Researcher: What surface does this minibinder cover on its target, an alpha-ribazole phosphatase from unclassified Chloroflexota?

The target is: MAHTTIYLIRHGETDWNLEQRYQGQQDIPLNSTGIKQAQLIAENLNGHHYSALYSSDLTRAFQTAQEIAKKVKLSITTHPALREINQGEWEGKFIKDVFATSGDEVQAIYQNPYTARKPGGESIGEVADRMYAYLDHLAEKHDQQTIIVVSHGLAVATVLCKIRQLPLEMAIRNIPENTGVEVVKWSNESY

The starting binder is: SVEEEIAEMRADFKRLAELVRKVQARNERIARGEPLPQPGDITPEEYKEYEELLEKMMSKYPPIN

This is the structural model for those sequences.
């Protein structure tokens, strides 16, 4: 039985966040605001001891982790399990346009989180499965340690649902702000 | 309660889907040059509701991003 304290962080702002376009696994970098946000949270994290720093391998998360690494003086380990939900064929589309024209598909995605996929994408349940499995692995590796993990909005929300004992239907209500920091205690026990 | 939030969310998405179907049906008729209105076409009140619901949902349900 292993327990790890995780500083779970959503990457900084991108232009596609600002434009409200589905990013998914498209490799959009931080914008200038996102870099400043990452620098600010790096300053706020400084002064504590962390055993490791992990990040999604997508550029926006890695750039956020780079700013943190400069302050906490750790190397970054990347892993694709920490990526955002694959949005499939919706990647690049304006979210408002999809809501305005594809109501039945939107309804299916948000009401059936365990099974519904955008064409070519992942369900919210699939994101949860890979996030929980990877955090279980990190908890085994970092028992009684504190680590930093940089990931994405929905990916973080699935973890928060587990910690808060919420159903995945509530994931959309638990998406943190860009560079939002959530401190969670993760155990590799099944619940 | 969490149950009430989920029910409200489901109602919002259901209503959006209904209004979108009506808007798209109307838009398709316009594109084909067909006569309007038809029985069951979106009303001006429903169209205003559609626009308001879009704005509400973009604010209330942050994008999965």
């Amino acid at each position: 039985m292993a327990h790890t304290t995780i500083y779970l962080i959503r990457h900084g702002e991108t232009d596609w966040n600002l434009e409200q376009r589905y990013q998914g696994q498209q490799d959009i970098p931080l914008n200038s605001t996102g870099i400043k946000q990452a620098q600010l949270i790096a300053e706020n994290l400084n002064g504590h001891h962390y055993s490791a720093l992990y990040s999604s391998d997508l550029t926006r998360a890695f750039q956020t982790a780079q700013e943190i690494a400069k302050k906490v003086k750790l190397s970054i380990t990347t892993h694709p399990a920490l990526r955002e939900i694959n949005q499939g064929e919706w990647e690049g589309k304006f979210i408002k346009d999809v809501f305005a024209t594809s109501g039945d598909e939107v309804q299916a995605i948000y009401q059936n989180p365990y099974t519904a996929r955008k064409p070519g994408g992942e369900s919210i349940g699939e994101v949860a499965d890979r996030m929980y499995a990877y955090l279980d692995h990190l908890a085994e590796k970092h028992d009684q340690q504190t680590i930093i993990v940089v990931s994405h909005g929905l990916a973080v929300a699935t973890v928060l649902c587990k910690i808060r004992q919420l159903p995945l239907e509530m994931a959309i209500r638990n998406i943190p702000e860009n560079t939002g920091v959530e401190v969670v205690k993760w155990s590799n026990e099944s619940y | 309660s969490v149950e009430e939030e989920i029910a409200e969310m489901r109602a919002d998405f259901k209503r959006l889907a209904e209004l979108v179907r009506k808007v798209q049906a109307r838009n398709e008729r316009i594109a084909r040059g067909e006569p309007l209105p038809q029985p069951g076409d979106i009303t001006p009140e429903e169209y205003k509701e559609y626009e308001e619901l879009l704005e509400k949902m973009m604010s209330k349900y942050p994008p999965i991003n």

Modeller: Mainly the largely helical stretch from Ile95 to Gln111 and a neighbouring patch around Glu169 to Arg173. Two binder helices lie across them, ending in a short tail. Residues numbered above 65 are the target's, and lower numbers are the binder's unless I say otherwise. Every structure and binding outcome here is computed rather than measured.

Researcher: Should lysine in place of Arg10, with leucine in place of Asn65, be considered a gain-of-binding variant?

Modeller: No, it is predicted to lose binding. In the first helix, Lys10 keeps the Glu169 salt bridge but drops the hydrogen bond to Gln111's backbone. At the tail, Leu65 reaches Gln87 and Tyr110, giving up hydrogen bonds to the target's Arg10, Arg21 and Gln23. Either loss could matter.

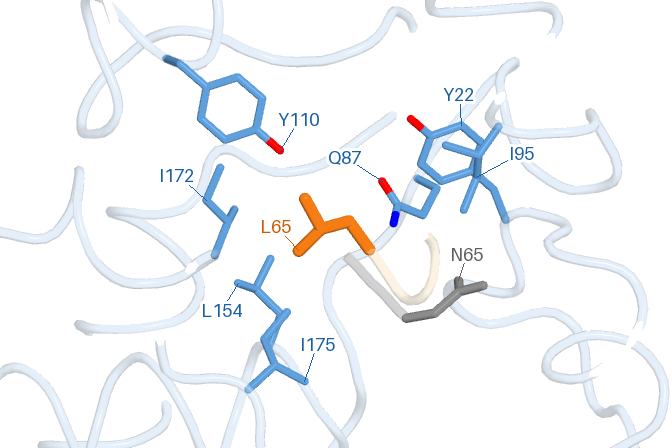
Leucine in place of Asn65 near Gln87 and Tyr110, with the old side chain gray, the new orange and target residues blue. Throughout, dashed lines are the polar contacts of just the one model drawn; the text counts only contacts that most of the models share.

Researcher: Compared with the current lead, still the starting design, does alanine in place of Pro62 improve binding?

Modeller: Yes, predicted binding improves, making this the current lead. Proline, late in the second helix, only grazes Ile172 and Ile175, whereas alanine rests against Ile95. Glu5 also gains a salt bridge with Arg173. Alanine suits helices better and may let this end settle differently.

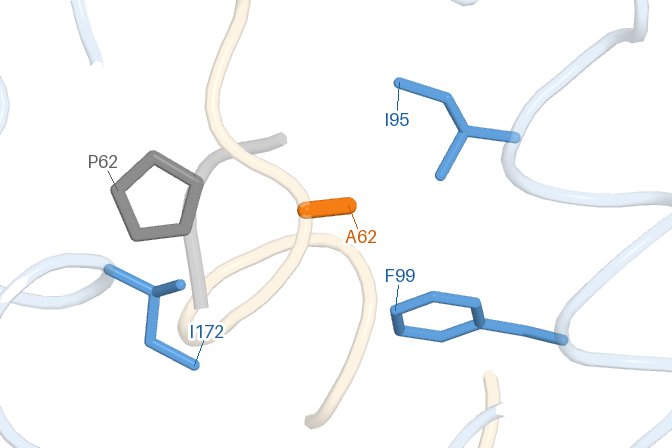
Alanine in place of Pro62, with Ile95, Phe99 and Ile172.

Researcher: Does binding get worse or better with lysine in place of Arg10 and tryptophan in place of Tyr61?

Modeller: Most likely neither, by prediction. Lys10 preserves the Glu169 salt bridge and still hydrogen-bonds to Gln111. In the second helix, Trp61 keeps tyrosine's contact with Ile172 and Arg173, though not Phe99. Both mutations conserve the basic chemistry.

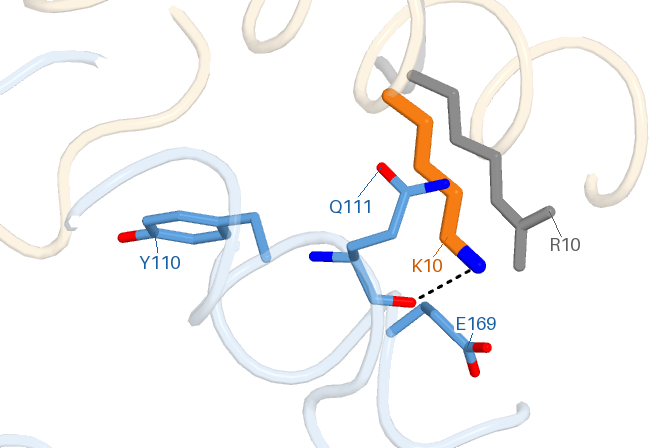
Lysine in place of Arg10, with Tyr110, Gln111 and Glu169.

Researcher: Does isoleucine in place of Phe13, with leucine in place of Asn65, compromise binding?

Modeller: Yes, severely, in the model. Phe13, midway along the first helix, spans Val106, Gln107, Tyr110, Gln111 and Ile172; the smaller isoleucine misses Gln111 and Ile172. Leu65 loses the backbone hydrogen bond that Asn65 now makes with the target's Asn17 and makes little contact. The two effects can't be separated.

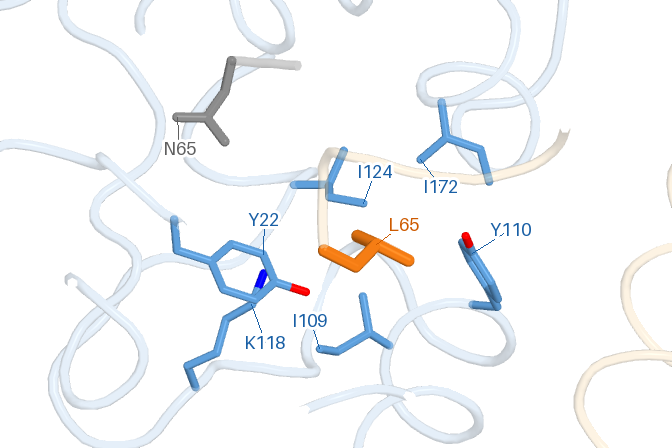
Leucine in place of Asn65, the old binder overlaid on the new pose, with the target's Tyr22, Tyr110 and Ile172.

Researcher: Does lysine in place of Ile6, with threonine in place of Leu54, improve binding?

Modeller: No, predicted binding is worse. Residue 6, early in the first helix, leaves Met170 for Gln111. In the second helix, Leu54 covers Lys96, Phe99 and Ala100, while threonine just brushes Lys96. Both mutations remove hydrophobic contact, a plausible cost.

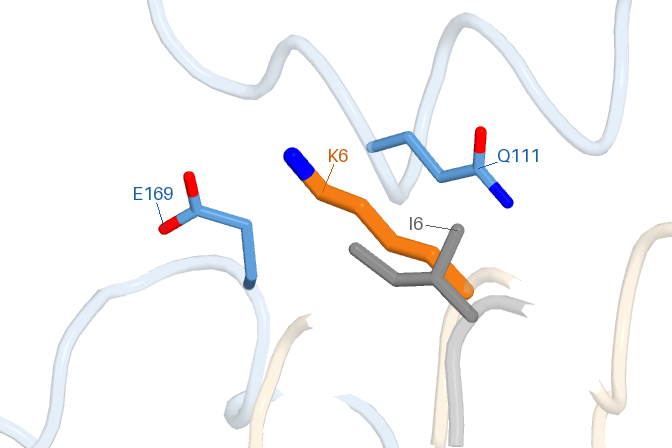
Lysine in place of Ile6, the old binder overlaid on the new pose, with Gln111 and Glu169.

Researcher: Is tryptophan in place of Tyr61, alone, a gain-of-binding variant?

Modeller: No, it is predicted to be neutral. Again the ring lies against Ile172 and Arg173 and loses Phe99. Either large aromatic seems to serve.

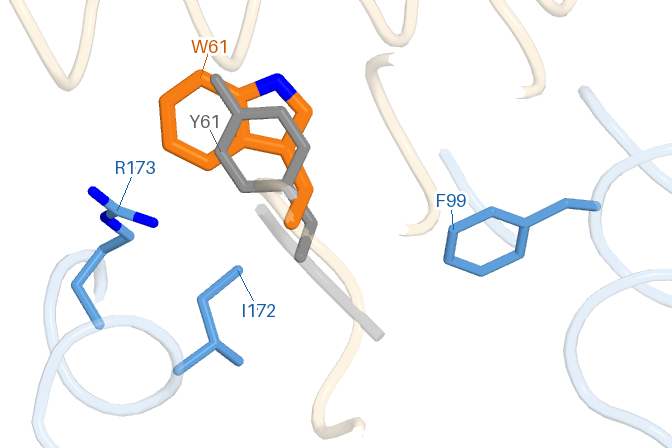
Tryptophan in place of Tyr61, with Phe99, Ile172 and Arg173.

Researcher: Has binding improved over the current lead with serine in place of Ala17 and leucine in place of Ile64?

Modeller: No, modelled binding has declined. Ser17, in the first helix, stays against Gly103 and adds a hydrogen bond to Asp104. Leu64, ending the second helix, meets Tyr110 and Ile172, where isoleucine only skims the target's Arg10 and Asn17. These look like gains, so the contacts don't explain the decline.

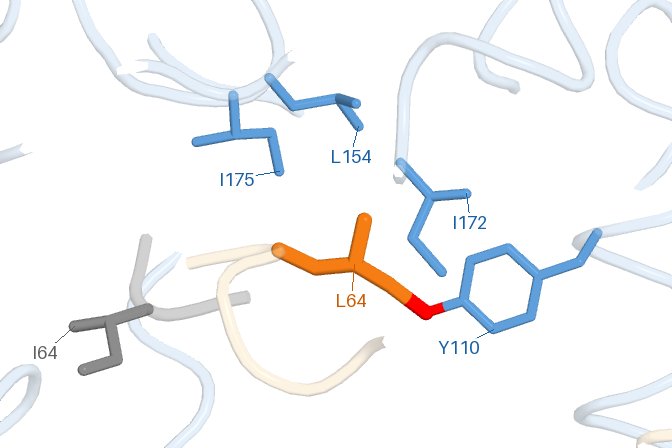
Leucine in place of Ile64, the old binder overlaid on the new pose, with Tyr110, Leu154 and Ile172.

Researcher: On the current lead, is binding worse or better with lysine in place of Arg10 and leucine in place of Asn65?

Modeller: Worse, the prediction says. Lys10 retains Glu169's salt bridge but loses the Gln111 hydrogen bond. Leu65 trades its bond to the target's Asn17 for contact with Ile95 and Ile172. Since Lys10 is tolerated alongside Trp61, suspicion leans toward leucine in this setting.

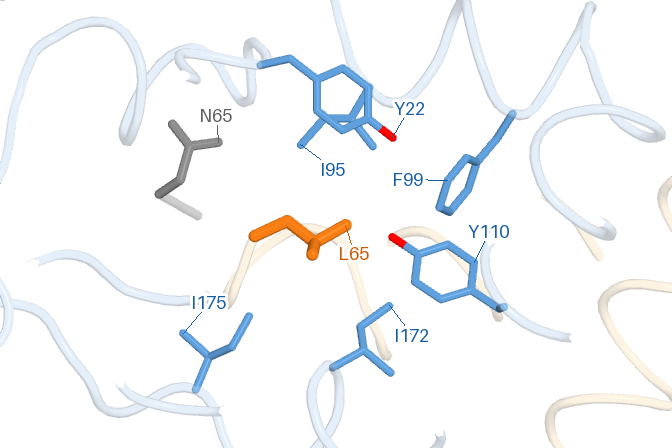
Leucine in place of Asn65, the old binder overlaid on the new pose, with Ile95, Tyr110 and Ile172.

Researcher: Does arginine in place of Lys14 compromise binding?

Modeller: No, it is expected to match the current lead. Lysine sits at the interface's edge on the first helix, grazing Gln107. Arginine keeps the charge and reaches Gln111 too, just as lightly.

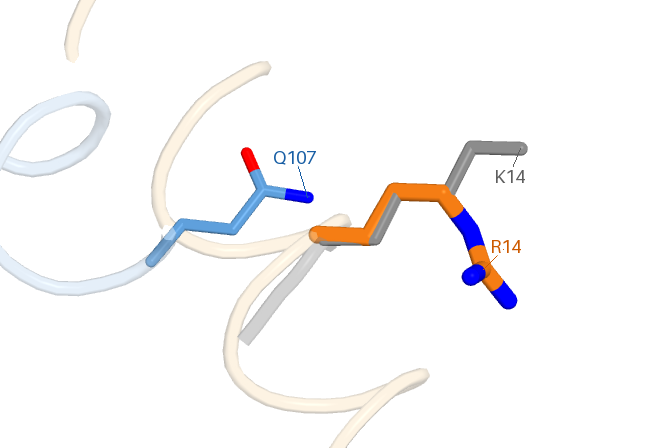
Arginine in place of Lys14, beside Gln107.

Researcher: Does glutamate in place of Met58, with arginine in place of Lys60, improve binding?

Modeller: No, it makes predicted binding worse. Both lie in the second helix. Methionine covers Ile95, Lys96 and Phe99, but glutamate retains only Lys96. Arg60 keeps the backbone hydrogen bond to Arg173 while bringing like charges close. Lost hydrophobic cover, repulsion or both could be responsible.

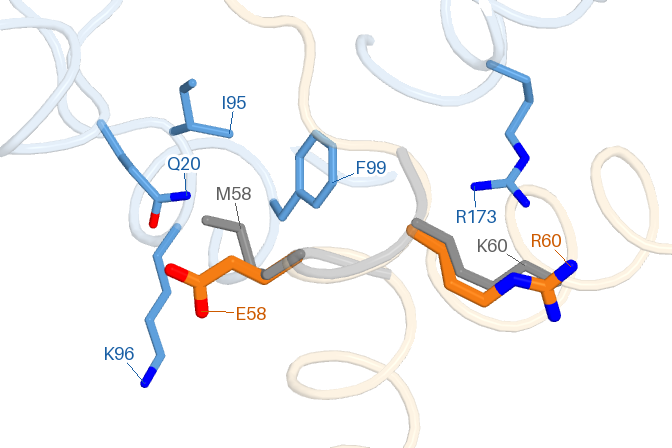
Glutamate in place of Met58 and arginine in place of Lys60, with Ile95, Lys96, Phe99 and Arg173.

Researcher: Should methionine in place of Asn65 count as a gain-of-binding variant?

Modeller: No, computed binding is neutral. Its backbone keeps the hydrogen bond to the target's Asn17 and adds one to the target's Arg10, while the side chain meets Ile95 and Ile175. The tail tolerates a hydrophobic residue, though the added contacts bring no clear benefit.

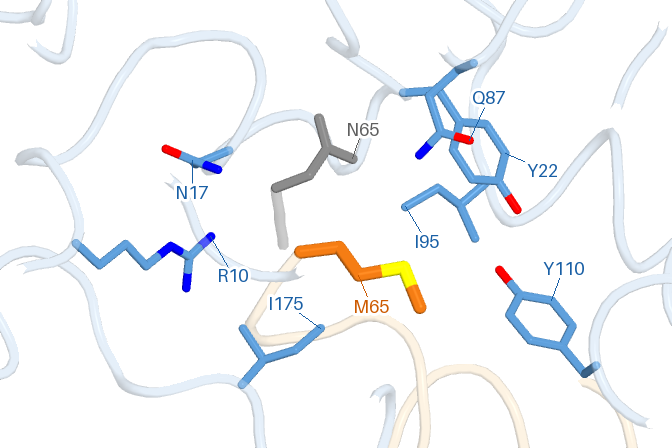
Methionine in place of Asn65, with the target's Arg10, Asn17, Ile95 and Ile175.

Researcher: Does arginine in place of Glu5, with glutamine in place of Met57, bind better than the current lead?

Modeller: No, predicted binding declines steeply. Glu5, in the first helix, touches Met170 and pairs with Arg173; Met57, in the second, lies against Phe99. The variant can't be placed reliably, so its contacts are unknown. Reversing a charge beside Arg173 and putting a polar group beside Phe99 are both plausible causes.

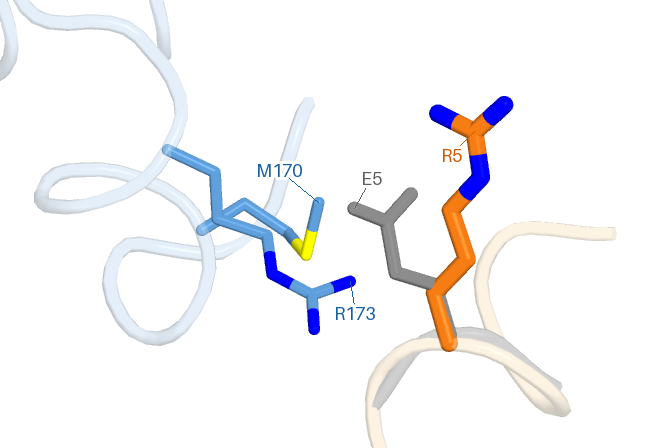
Arginine in place of Glu5, with Met170 and Arg173.

Researcher: Does binding get worse or better with lysine in place of Ile64 and leucine in place of Asn65?

Modeller: Better, most likely, and this prediction makes it the current lead. Where isoleucine makes only glancing contact, Lys64 lies along Ile175 and Glu177 and hydrogen-bonds to Ile175's backbone, while its own backbone bonds to the target's Arg10. Leu65 gives up the target's Asn17 and nestles among Ile95, Tyr110 and Ile172. Lysine may supply polar anchoring that earlier Leu65 variants lack, but neither mutation is tested alone.

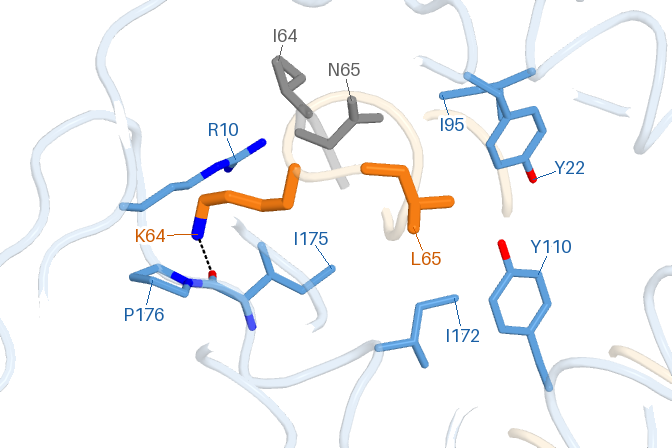
Lysine in place of Ile64 and leucine in place of Asn65, the old binder overlaid on the new pose, with the target's Arg10, Ile95, Tyr110, Ile172 and Ile175.

Researcher: Does aspartate in place of Ala17 compromise binding relative to the current lead?

Modeller: Yes, the predicted loss is large. Alanine fits closely against Gly103, Asp104 and Gln107. Aspartate keeps only Asp104, putting negative charges side by side. Repulsion and added bulk in a snug spot probably account for it.

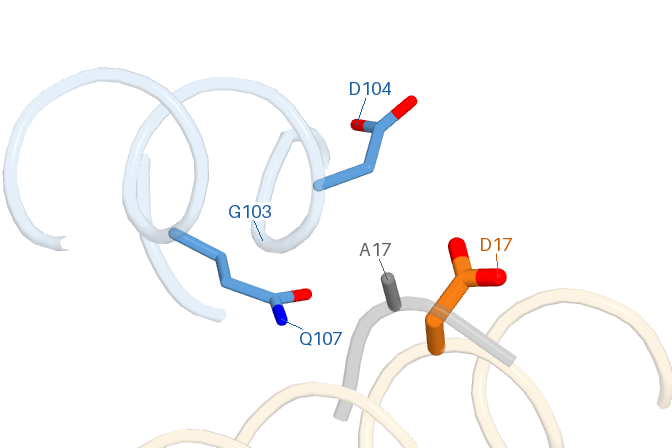
Aspartate in place of Ala17, with Gly103, Asp104 and Gln107.

Researcher: Does alanine in place of Arg21, with glutamine in place of Met58, improve binding?

Modeller: No, it is modelled as worse. Alanine removes the first helix's salt bridge to Asp104. Gln58 hydrogen-bonds to Lys96's backbone but leaves Ile95 and Phe99, as glutamate does. Both polar replacements for Met58 come with another mutation, so its importance remains an inference.

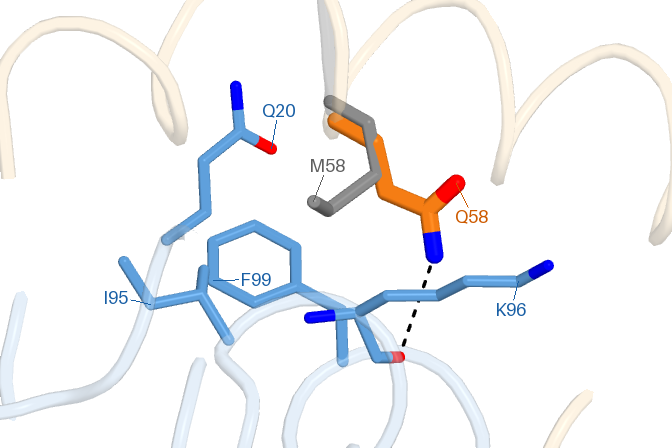
Glutamine in place of Met58, with Ile95, Lys96 and Phe99.

Researcher: Is lysine in place of Leu16, with histidine in place of Tyr61, a gain-of-binding variant?

Modeller: No, it is expected to lose binding. Lys16, in the first helix, still touches Phe99 and adds a hydrogen bond to its backbone, but brings charge to a hydrophobic spot. His61 hydrogen-bonds to Arg173, losing tyrosine's packing against it and Ile172. The new bonds apparently don't compensate.

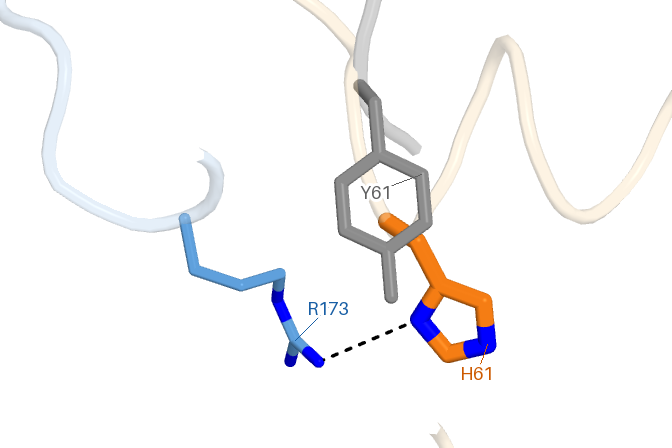
Histidine in place of Tyr61, the old binder overlaid on the new pose, beside Arg173.

Researcher: Is binding improved over the current lead with methionine in place of Phe13 and lysine in place of Gln24?

Modeller: No, computed binding declines. Methionine keeps Gln107 and Tyr110 but loses Phe99, Val106 and Gln111. Further along the first helix, Lys24 scarcely reaches Thr101, where glutamine rests. Either could contribute.

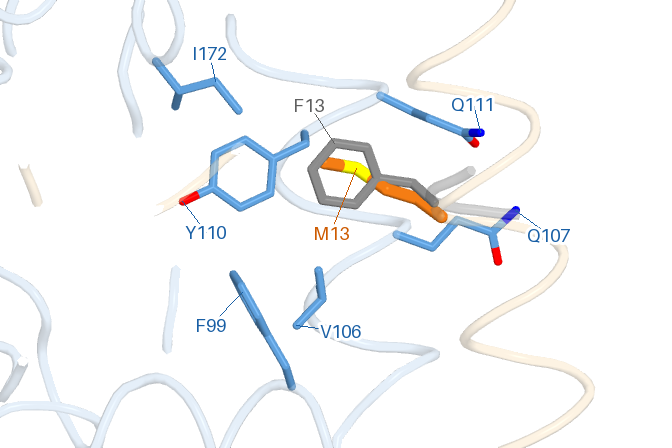
Methionine in place of Phe13, with Phe99, Val106, Gln107, Tyr110 and Gln111.

Researcher: Is binding worse or better with only methionine in place of Phe13?

Modeller: Worse, in the prediction. The same contacts disappear, and this mutation alone suffices for a decline. Given the isoleucine variant too, hydrophobicity seems insufficient without the ring's breadth.

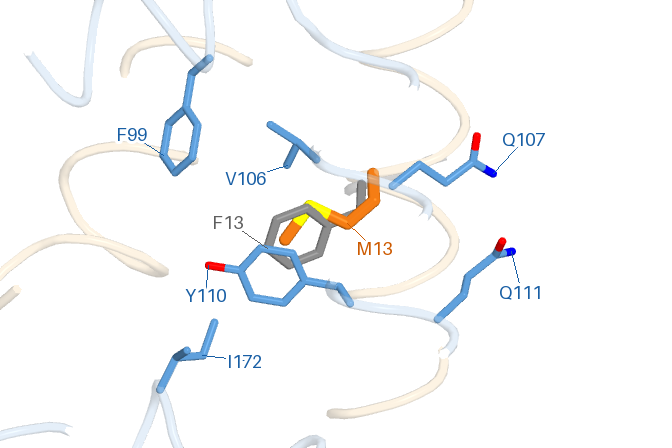
Methionine in place of Phe13 alone, with Phe99, Val106, Gln107, Tyr110 and Gln111.

Researcher: Which design comes out best overall?

Modeller: The one carrying Ala62, Lys64 and Leu65. It has a confidently modelled interface and is predicted to bind far better than the start.

Its sequence is: SVEEEIAEMRADFKRLAELVRKVQARNERIARGEPLPQPGDITPEEYKEYEELLEKMMSKYAPKL

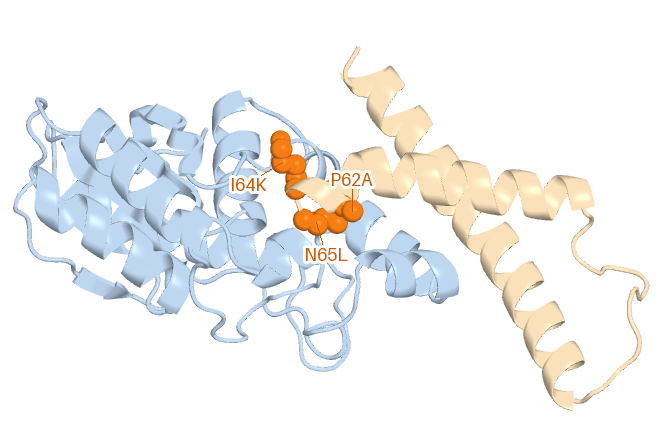
The final complex, target pale blue and binder pale orange, with side chains that differ from the start as orange spheres.

Researcher: What does this target want from a binder?

Modeller: The predictions favor phenylalanine at 13, spanning Phe99 to Gln111, and alanine at 17 against Gly103 and Asp104. They also lean toward hydrophobic side chains at 16, 54, 57 and 58 around Phe99, and at 6 beside Met170, though that evidence comes from paired mutations. Position 61 accepts tyrosine or tryptophan against Ile172 and Arg173.

Around this core, the favored designs keep complementary charges: Glu5 opposite Arg173, arginine or lysine at 10 opposite Glu169, and Arg21 opposite Asp104. At the binder's end, the predictions prefer alanine to proline at 62, and Lys64 together with Leu65. They disfavor replacing the ring at 13 with a smaller side chain, placing an acid beside Asp104, and trading hydrophobic cover for polar groups, even ones that make new hydrogen bonds.